Antibody recognition of a ribbon-helix-helix protein

The site on this ribbon-helix-helix domain-containing protein from Alphaproteobacteria posed a mixed chemical problem. Its helices presented leucines and alanines among polar and charged side chains, while the adjoining C-terminal tail offered backbone groups for hydrogen bonding. All structures and outcomes described here were computed, and none was measured.

The target sequence was: MNVKRSLSLAGHRTSLALEPEFWTAAESLAGQRGQSLAAFVLDIDRTRGARNLASAVRVAVLADLTAPQRAVSSS

The starting antibody Fv was: VH: QVQLVQSGAEVKKPGSSVKVSCKASGGSLSDHAVIWVRQAPGQGLEWMGRIVPVVGLTNYAQKFQGRVTITADKSTTTAYMELSSLRSEDTAVYYCARSENLNSSSGGGDWGQGTLVTVSS VL: DIQMTQSPSTLSASVGDRVTITCRASQSIYSNLAWYQQKPGKAPKLLIYKASTLQSGVPSRFSGSGSGTEFTLTISSLQPDDFATYYCQQSYTPVGTFGQGTKLEIK

Backbone model:
């Protein structure tokens, strides 16, 4: 079941629907990076190319969870 | 503060399976990974596998691939580790630990009390 | 899986001594290393994470250093409570790995 949320991305309101599990994971990953959820999603939006945003966010979450920890972020 | 409470000690015969539970109370698993570690008598710590409960993603150490299955039940905040085809070398204390975040394989600061599994004929 | 090698396997020392334990990774893990203390019959206790960050509640005589493939745990002035076994663990990959351990014994 998808949950729809509205986000401000670089000053524009964008509507995004994801499964609750992906919202939870995205929020957690954004927090680890010291970012707002909107900033986390914006970074993905800027690099997704032709991929729809929901798919790009799901893929970014999956990639983070399966990849080595490249550099240790302090605090 | 989270507490990880594991199921009780078990005595198993060779060739059987064991399923150890790890219940988190006073906290959540939704922002964390859970790892499983074992320690044979007089031996060091051995990393077995992890689960990311929020999405069900698992990773296993090569040594245990094919014999270990790690699962989680989000409704009960409980993780499980099942080890099959038991051998005497599998006699060990089995620990669960909650990592510091969602994508870590580290044991972190929150560990269960350990579960002794004895495999003997 | 990444191999982690600790040295020495056993270390004898006296109260007040400065003690250094070394951990080597088979490939760069950047700073994705933790140190644990374990006493007989107890679960491991986290001392240091991210190679050098001291866990809350851990005495300041413990310190960690290193990055890449070589790491050290230092106890600046050994106390009676510090006689235990110490483990390093890499968390660079989704599959973690412990070192084989270093037993610190009273001389």
């Amino acid at each position: 079941m998808n949950v729809k949320r509205s986000l401000s991305l670089a000053g524009h309101r964008t509507s995004l629907a994801l499964e609750p599990e992906f919202w939870t994971a995205a929020e957690s990953l954004a927090g680890q990076r010291g970012q707002s959820l909107a900033a986390f999603v914006l970074d993905i939006d800027r690099t997704r190319g032709a991929r729809n945003l929901a798919s790009a966010v799901r893929v970014a979450v999956l990639a983070d969870l399966t990849a080595p920890q490249r550099a240790v972020s302090s605090s | 503060q989270v507490q990880l409470v594991q199921s009780g000690a078990e005595v198993k015969k060779p060739g059987s399976s064991v399923k150890v539970s790890c219940k988190a109370s006073g906290g959540s698993l939704s922002d964390h990974a859970v790892i499983w570690v074992r320690q044979a008598p007089g031996q060091g710590l051995e990393w077995m596998g992890r689960i990311v409960p929020v999405v069900g993603l698992t990773n296993y150490a090569q040594k245990f691939q094919g014999r270990v299955t790690i699962t989680a039940d989000k409704s009960t905040t409980t993780a499980y580790m099942e080890l099959s085809s038991l051998r005497s070398e599998d006699t060990a204390v089995y620990y669960c630990a909650r990592s510091e975040n969602l994508n870590s394989s580290s044991g972190g600061g929150d560990w269960g009390q350990g579960t002794l599994v004895t495999v003997s004929s | 899986d990444i191999q982690m090698t600790q040295s020495p396997s056993t270390l004898s020392a006296s109260v007040g001594d400065r003690v250094t334990i070394t951990c080597r990774a088979s490939q760069s893990i950047y700073s994705n290393l933790a140190w644990y203390q374990q006493k007989p019959g107890k679960a491991p206790k986290l001392l240091i994470y991210k190679a050098s960050t001291l866990q809350s509640g851990v005495p300041s005589r413990f310190s960690g250093s290193g990055s890449g493939t070589e790491f050290t745990l230092t106890i600046s002035s050994l106390q009676p409570d510090d006689f235990a076994t110490y483990y390093c663990q890499q968390s660079y990959t989704p599959v973690g790995t412990f070192g084989q351990g270093t037993k610190l014994e009273i001389k």

Numbering runs sequentially along each chain and follows no antibody scheme. Binder residues are marked heavy or light.

In the starting model, heavy L102 lay against target A25, L29 and L65, and heavy R50 hydrogen-bonded to the backbone of target L65. Other heavy-chain residues covered the surrounding helical surface, while the light chain followed the target from T66 to R70.

In round 1, heavy V54N + heavy L102F + light S31Y ranked far worse than the start. Heavy V54 had touched target E21 and T24, heavy L102 had sat on the nonpolar patch, and light S31 had lacked a steady partner. The variant could not be placed reliably. Crowding by phenylalanine or the loss of valine's packing may have mattered, but neither was tested alone.

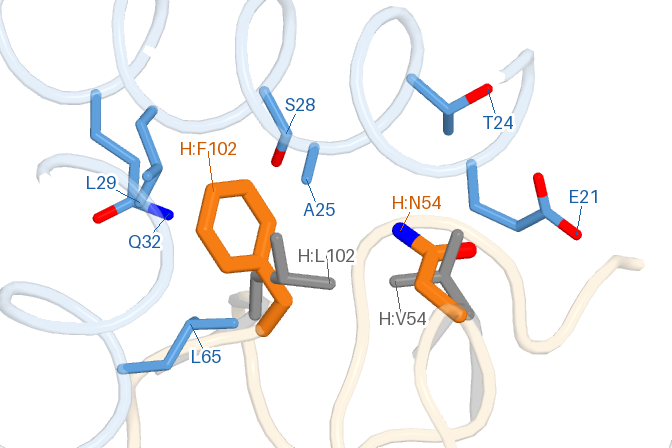
Heavy L102F + heavy V54N are overlaid on the earlier pose near target E21, T24, A25, L29 and L65, with old side chains gray, new ones orange and target residues blue. Throughout, dashed lines are the polar contacts of just the one model drawn; the text follows the consensus of the predictions, so the two can differ.

Round 2 introduced heavy N101L, and predicted affinity fell steeply. The asparagine, in CDR-H3, had rested against target Q32. No dependable pose emerged with leucine, suggesting that a polar amide suited this glutamine neighbor better than a hydrocarbon of similar size.

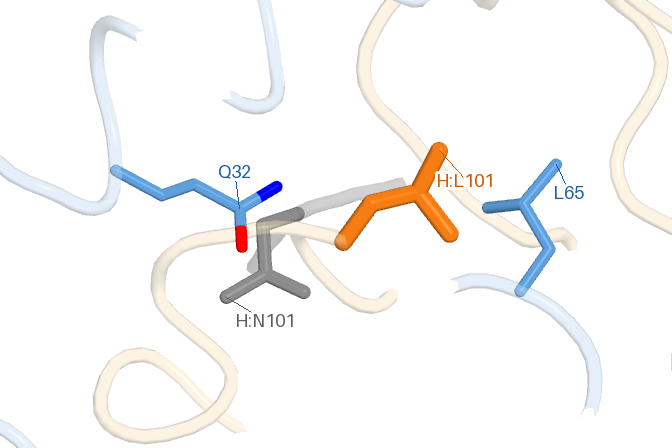
Heavy N101L is overlaid on the earlier pose beside target Q32 and L65.

Heavy L57I, in round 3, ranked about level with the start. This CDR-H2 position kept its contacts with target L65 and T66 and now reached L62, while light Y30 picked up target A71. The added contacts brought no evident advantage, and the substitution was not kept.

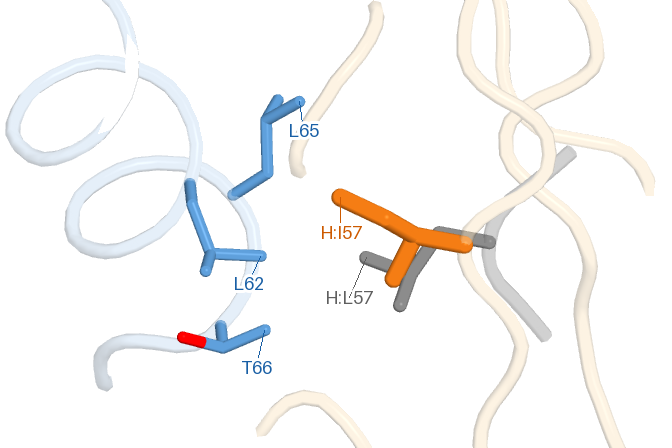
Heavy L57I is shown with target L62, L65 and T66.

With heavy N103Y in round 4, the antibody was predicted to bind far more weakly. The asparagine had touched target L65 and hydrogen-bonded to D64 and, through its own backbone, to Q69. The variant's position was uncertain, but an aromatic ring may have been too large for this junction of helix and tail.

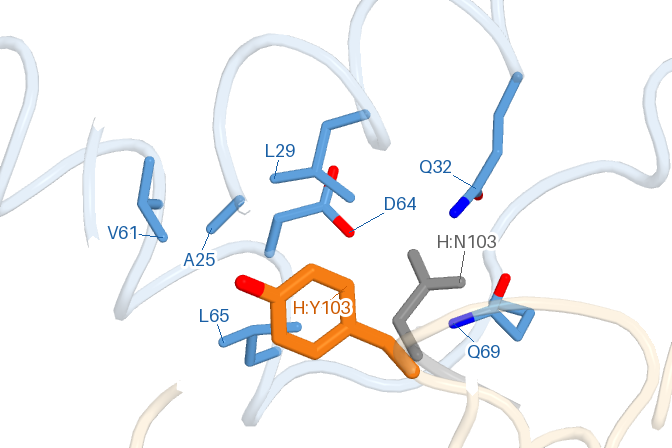
Heavy N103Y is overlaid on the earlier pose among target Q32, D64, L65 and Q69.

Round 5 tried light T93M, which left predicted affinity essentially unchanged. Methionine in CDR-L3 made fuller contact with target P68 than threonine had, but light N32 lost its hydrogen bond to the backbone of target Q69. Gain and loss may have cancelled, and the start remained the running best.

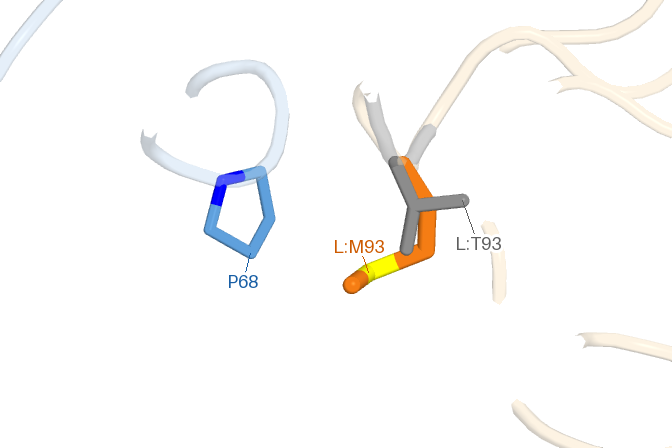
Light T93M is shown beside target P68.

In round 6, heavy R50W came out far behind in the prediction. Arginine had reached from CDR-H2 to the backbone of target L65. Tryptophan gave no trustworthy pose, perhaps because its rigid ring could not present a hydrogen-bond donor in the same place.

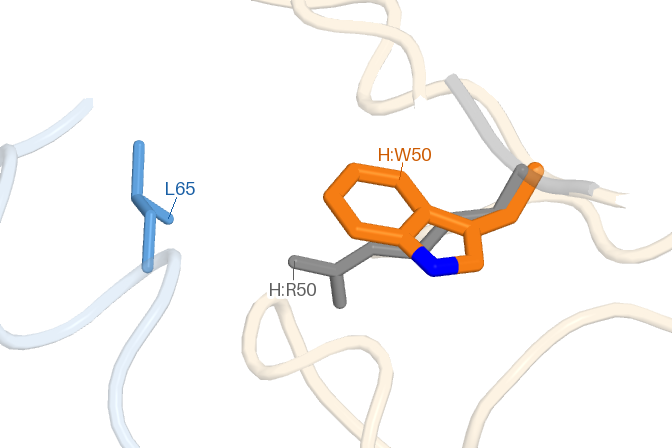
Heavy R50W is shown with target L65.

Heavy R50F followed in round 7 and ranked worse than the start. Again the complex was poorly defined. Phenylalanine has no side-chain donor, and both aromatic results were consistent with a need for arginine's long, flexible reach to the target backbone.

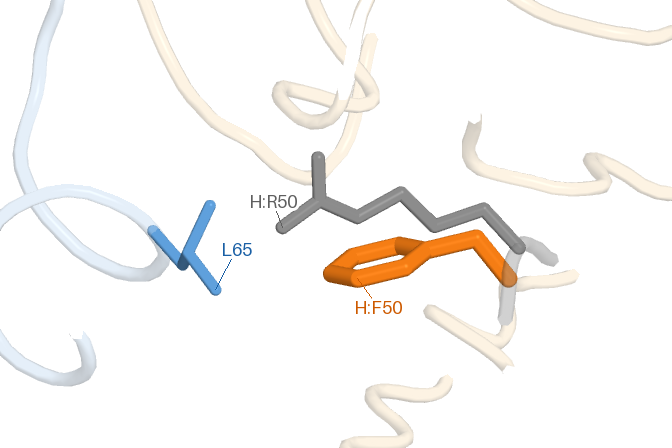
Heavy R50F is shown with target L65.

Round 8 combined heavy D31K + heavy N103T + light N32Y and was predicted to bind far more tightly. Heavy K31 settled against target S28, which the aspartate had only grazed. Heavy T103 gave up the contacts with target D64 and L65 and hydrogen-bonded to Q32 and Q69, linking helix and tail. Light Y32 still lay against target Q69, but bonded to the backbone of R70 in place of Q69. The backbone of heavy L102 also gained a bond to target Q32, and light Y30 met target A71. The rearranged polar network plausibly helped, although no substitution could be credited alone. All three passed into the new running best.

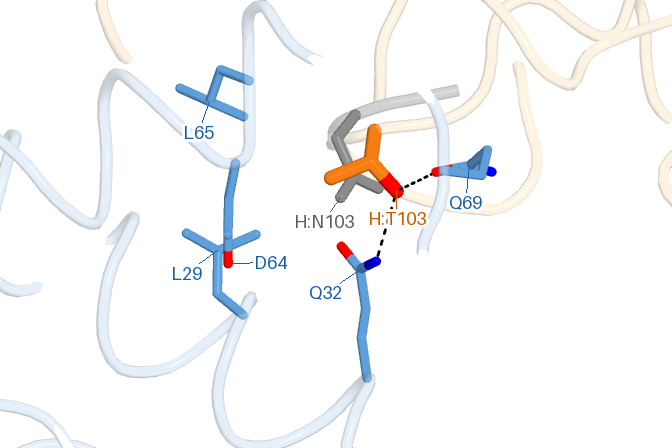
Heavy N103T is shown among target L29, Q32, D64, L65 and Q69.

Predicted affinity fell sharply with heavy S104M in round 9. The serine had only brushed target Q69, yet methionine left the binding mode unresolved. So slight a contact did not explain the loss; CDR-H3 may have needed a small residue here for space or loop shape.

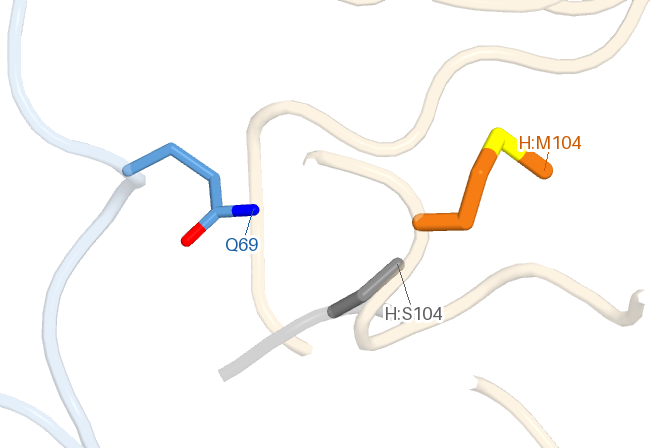
Heavy S104M is overlaid on the earlier pose near target Q69.

In round 10, heavy S30D + heavy L57I + light S91P came out ahead in the prediction and became the running best. Heavy D30, like the serine, scarcely met target T24, while heavy I57 added target L62. Light P91 formed a backbone hydrogen bond to target Q69, against which heavy T103 now also packed. Proline may have steadied CDR-L3 in a suitable shape. Since heavy L57I had been neutral alone on the starting design, the gain probably involved the other substitutions or the changed context.

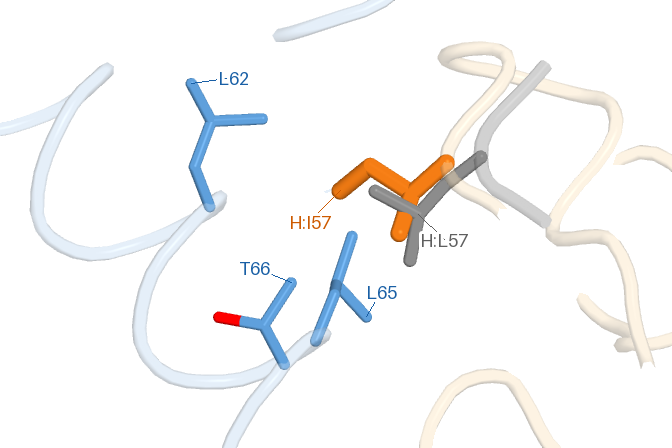
Heavy L57I is shown against target L62, L65 and T66.

Heavy T103S + heavy S104Q + light Y92H ranked far worse in round 11. Heavy S103 kept the hydrogen bond to target Q32 but lost the one to Q69, and heavy Q104 made only glancing contact. Light H92 retained its backbone bond to target Q69 but no longer packed against it, and heavy L102 lost target L29. A looser hold on both tail and helix was a likely cause, though the substitutions could not be separated.

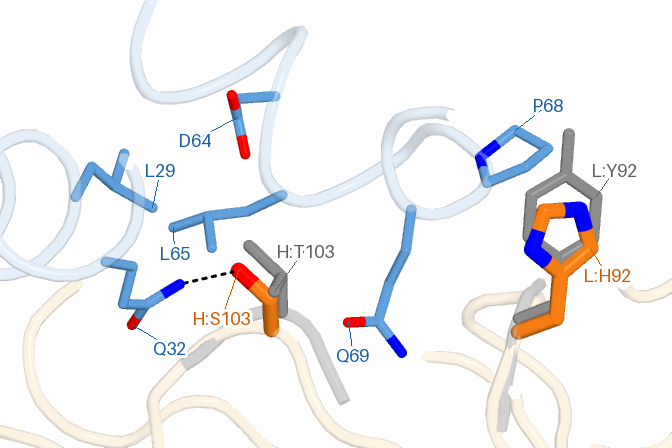
Heavy T103S + light Y92H are shown with target L29, Q32, P68 and Q69.

Round 12 made the single substitution heavy V55L, and predicted affinity rose. The CDR-H2 valine had skimmed target E21, F22, A25 and L65, whereas leucine packed against E21 and F22. Its extra carbon apparently closed a gap at the helix, outweighing the loss of contact between heavy I57 and target T66. The substitution was carried forward.

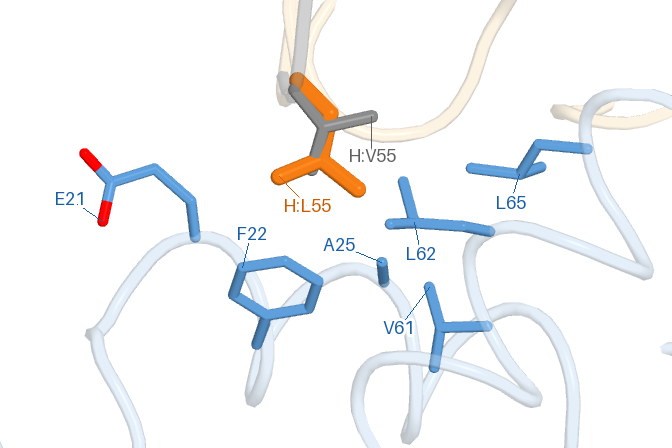
Heavy V55L is shown with target E21, F22, A25 and L65.

The round 13 variant, heavy S104N + light Y32F + light Y92N, was predicted to bind much worse. Light Y32 had by then spanned target Q69, R70 and V72. Phenylalanine, lacking the hydroxyl, kept only Q69 and lost the bond to the R70 backbone. Light N92 still bonded to target Q69 but left P68, light P91 lost its hydrogen bond, and heavy N104 found no steady partner. A new contact between light Y30 and target R70 evidently did not compensate.

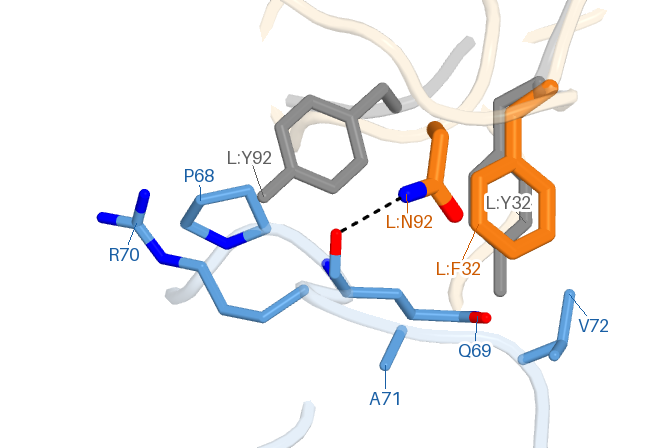
Light Y32F + light Y92N are shown along target P68 to V72.

In round 14, heavy K31Y + heavy I57Y + heavy L102H ranked far below the running best. The original residues had together covered target A25, S28, L29, L62 and L65, and no reliable arrangement replaced theirs. Polar histidine on the nonpolar patch was a plausible liability, as was the bulk of either tyrosine.

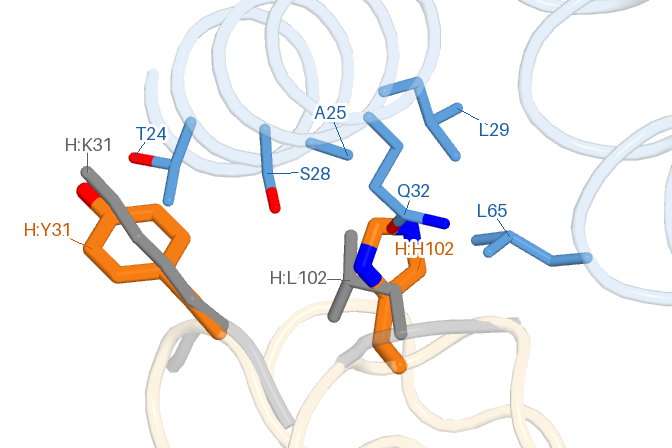
Heavy L102H + heavy K31Y are overlaid on the earlier pose near target A25, S28, L29 and L65.

Round 15 brought heavy T103I + light Y32A + light Y92N and a large fall in predicted affinity. Each replaced residue had engaged target Q69, and the new contacts could not be established. Isoleucine lacks threonine's hydroxyl, and both light-chain rings were gone, so the enclosure around that glutamine was probably dismantled.

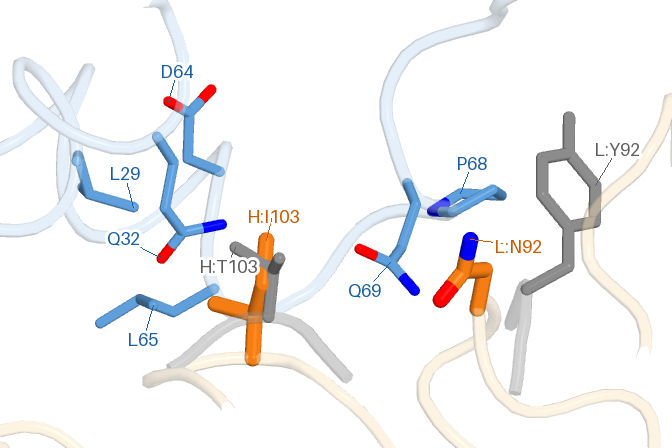
Heavy T103I + light Y92N are overlaid on the earlier pose near target Q32, P68 and Q69.

Light S31L, in round 16, ranked about the same as the running best and was not adopted. This CDR-L1 serine had come to touch target S74 and hydrogen-bond to its backbone. Leucine made no lasting contact, and heavy I57 lost target L62, suggesting that these interactions contributed little.

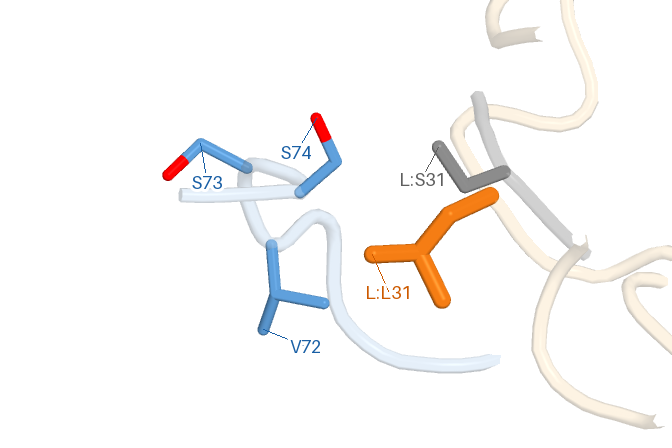
Light S31L is shown near target V72, S73 and S74.

In round 17, heavy V52Y + light Y32V + light T93D came out far behind in the prediction. Heavy Y52 made fuller contact with target L65. Light V32 touched target R70 and A71 but lost Q69, V72 and the backbone bond. Light D93 drew away from target P68 as light P94 met it. Heavy T103 also lost its bond to target Q69, heavy I57 left target L62, and light Y30 left target A71. The new packing apparently could not offset a weakened hold on the tail.

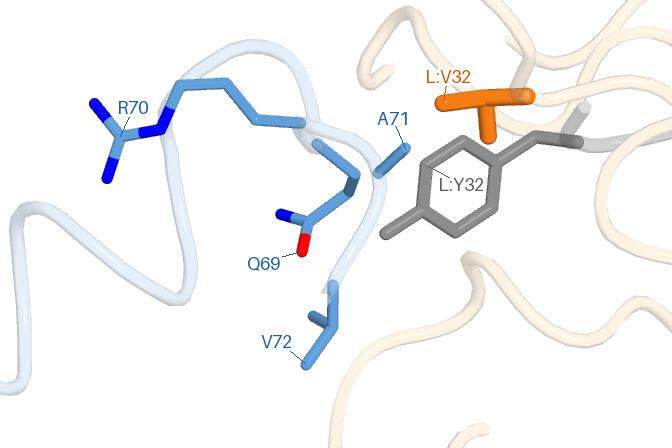
Light Y32V is shown with target Q69, R70, A71 and V72.

The best design overall came from round 12 and carried heavy S30D + heavy D31K + heavy V55L + heavy L57I + heavy N103T + light N32Y + light S91P. It was predicted to bind far better than the start, with a confidently modelled interface.

Its sequence was: VH: QVQLVQSGAEVKKPGSSVKVSCKASGGSLDKHAVIWVRQAPGQGLEWMGRIVPVLGITNYAQKFQGRVTITADKSTTTAYMELSSLRSEDTAVYYCARSENLTSSSGGGDWGQGTLVTVSS VL: DIQMTQSPSTLSASVGDRVTITCRASQSIYSYLAWYQQKPGKAPKLLIYKASTLQSGVPSRFSGSGSGTEFTLTISSLQPDDFATYYCQQPYTPVGTFGQGTKLEIK

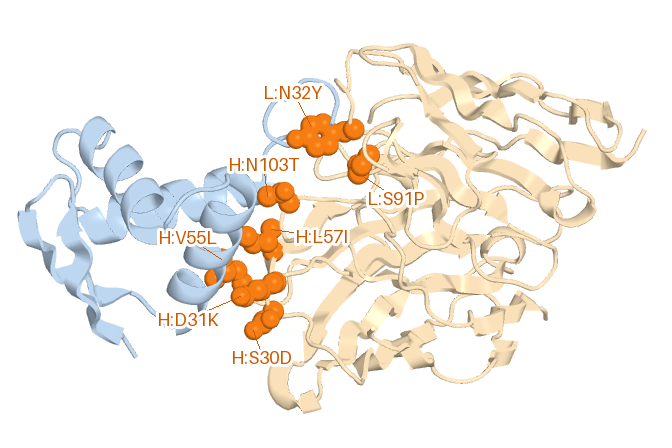
The final complex is shown with the target pale blue, the binder pale orange and side chains that differ from the start as orange spheres.

On the target's helices, the predictions favored aliphatic side chains: heavy L102 on target A25, L29 and L65, heavy L55 reaching target E21 and F22, and isoleucine or leucine at heavy position 57. Around this patch they favored polar partners, with heavy R50 at the backbone of target L65, heavy N101 beside target Q32, and heavy T103 bridging target Q32 and Q69. Along the tail they favored light Y32 and light Y92, which combined ring packing with hydrogen bonds to the target backbone, together with light P91. The evidence for these light-chain residues, and for heavy L102 and T103, came from combined substitutions.

The predictions disfavored aromatic rings at heavy positions 50 and 103, leucine at heavy 101 and methionine in place of the small heavy S104. Combinations that replaced heavy L102 or loosened the hold on target Q69 also fared poorly. Added contact alone was no guarantee of higher predicted affinity; the favored designs kept close aliphatic packing on the helices together with the hydrogen bonds around target Q69.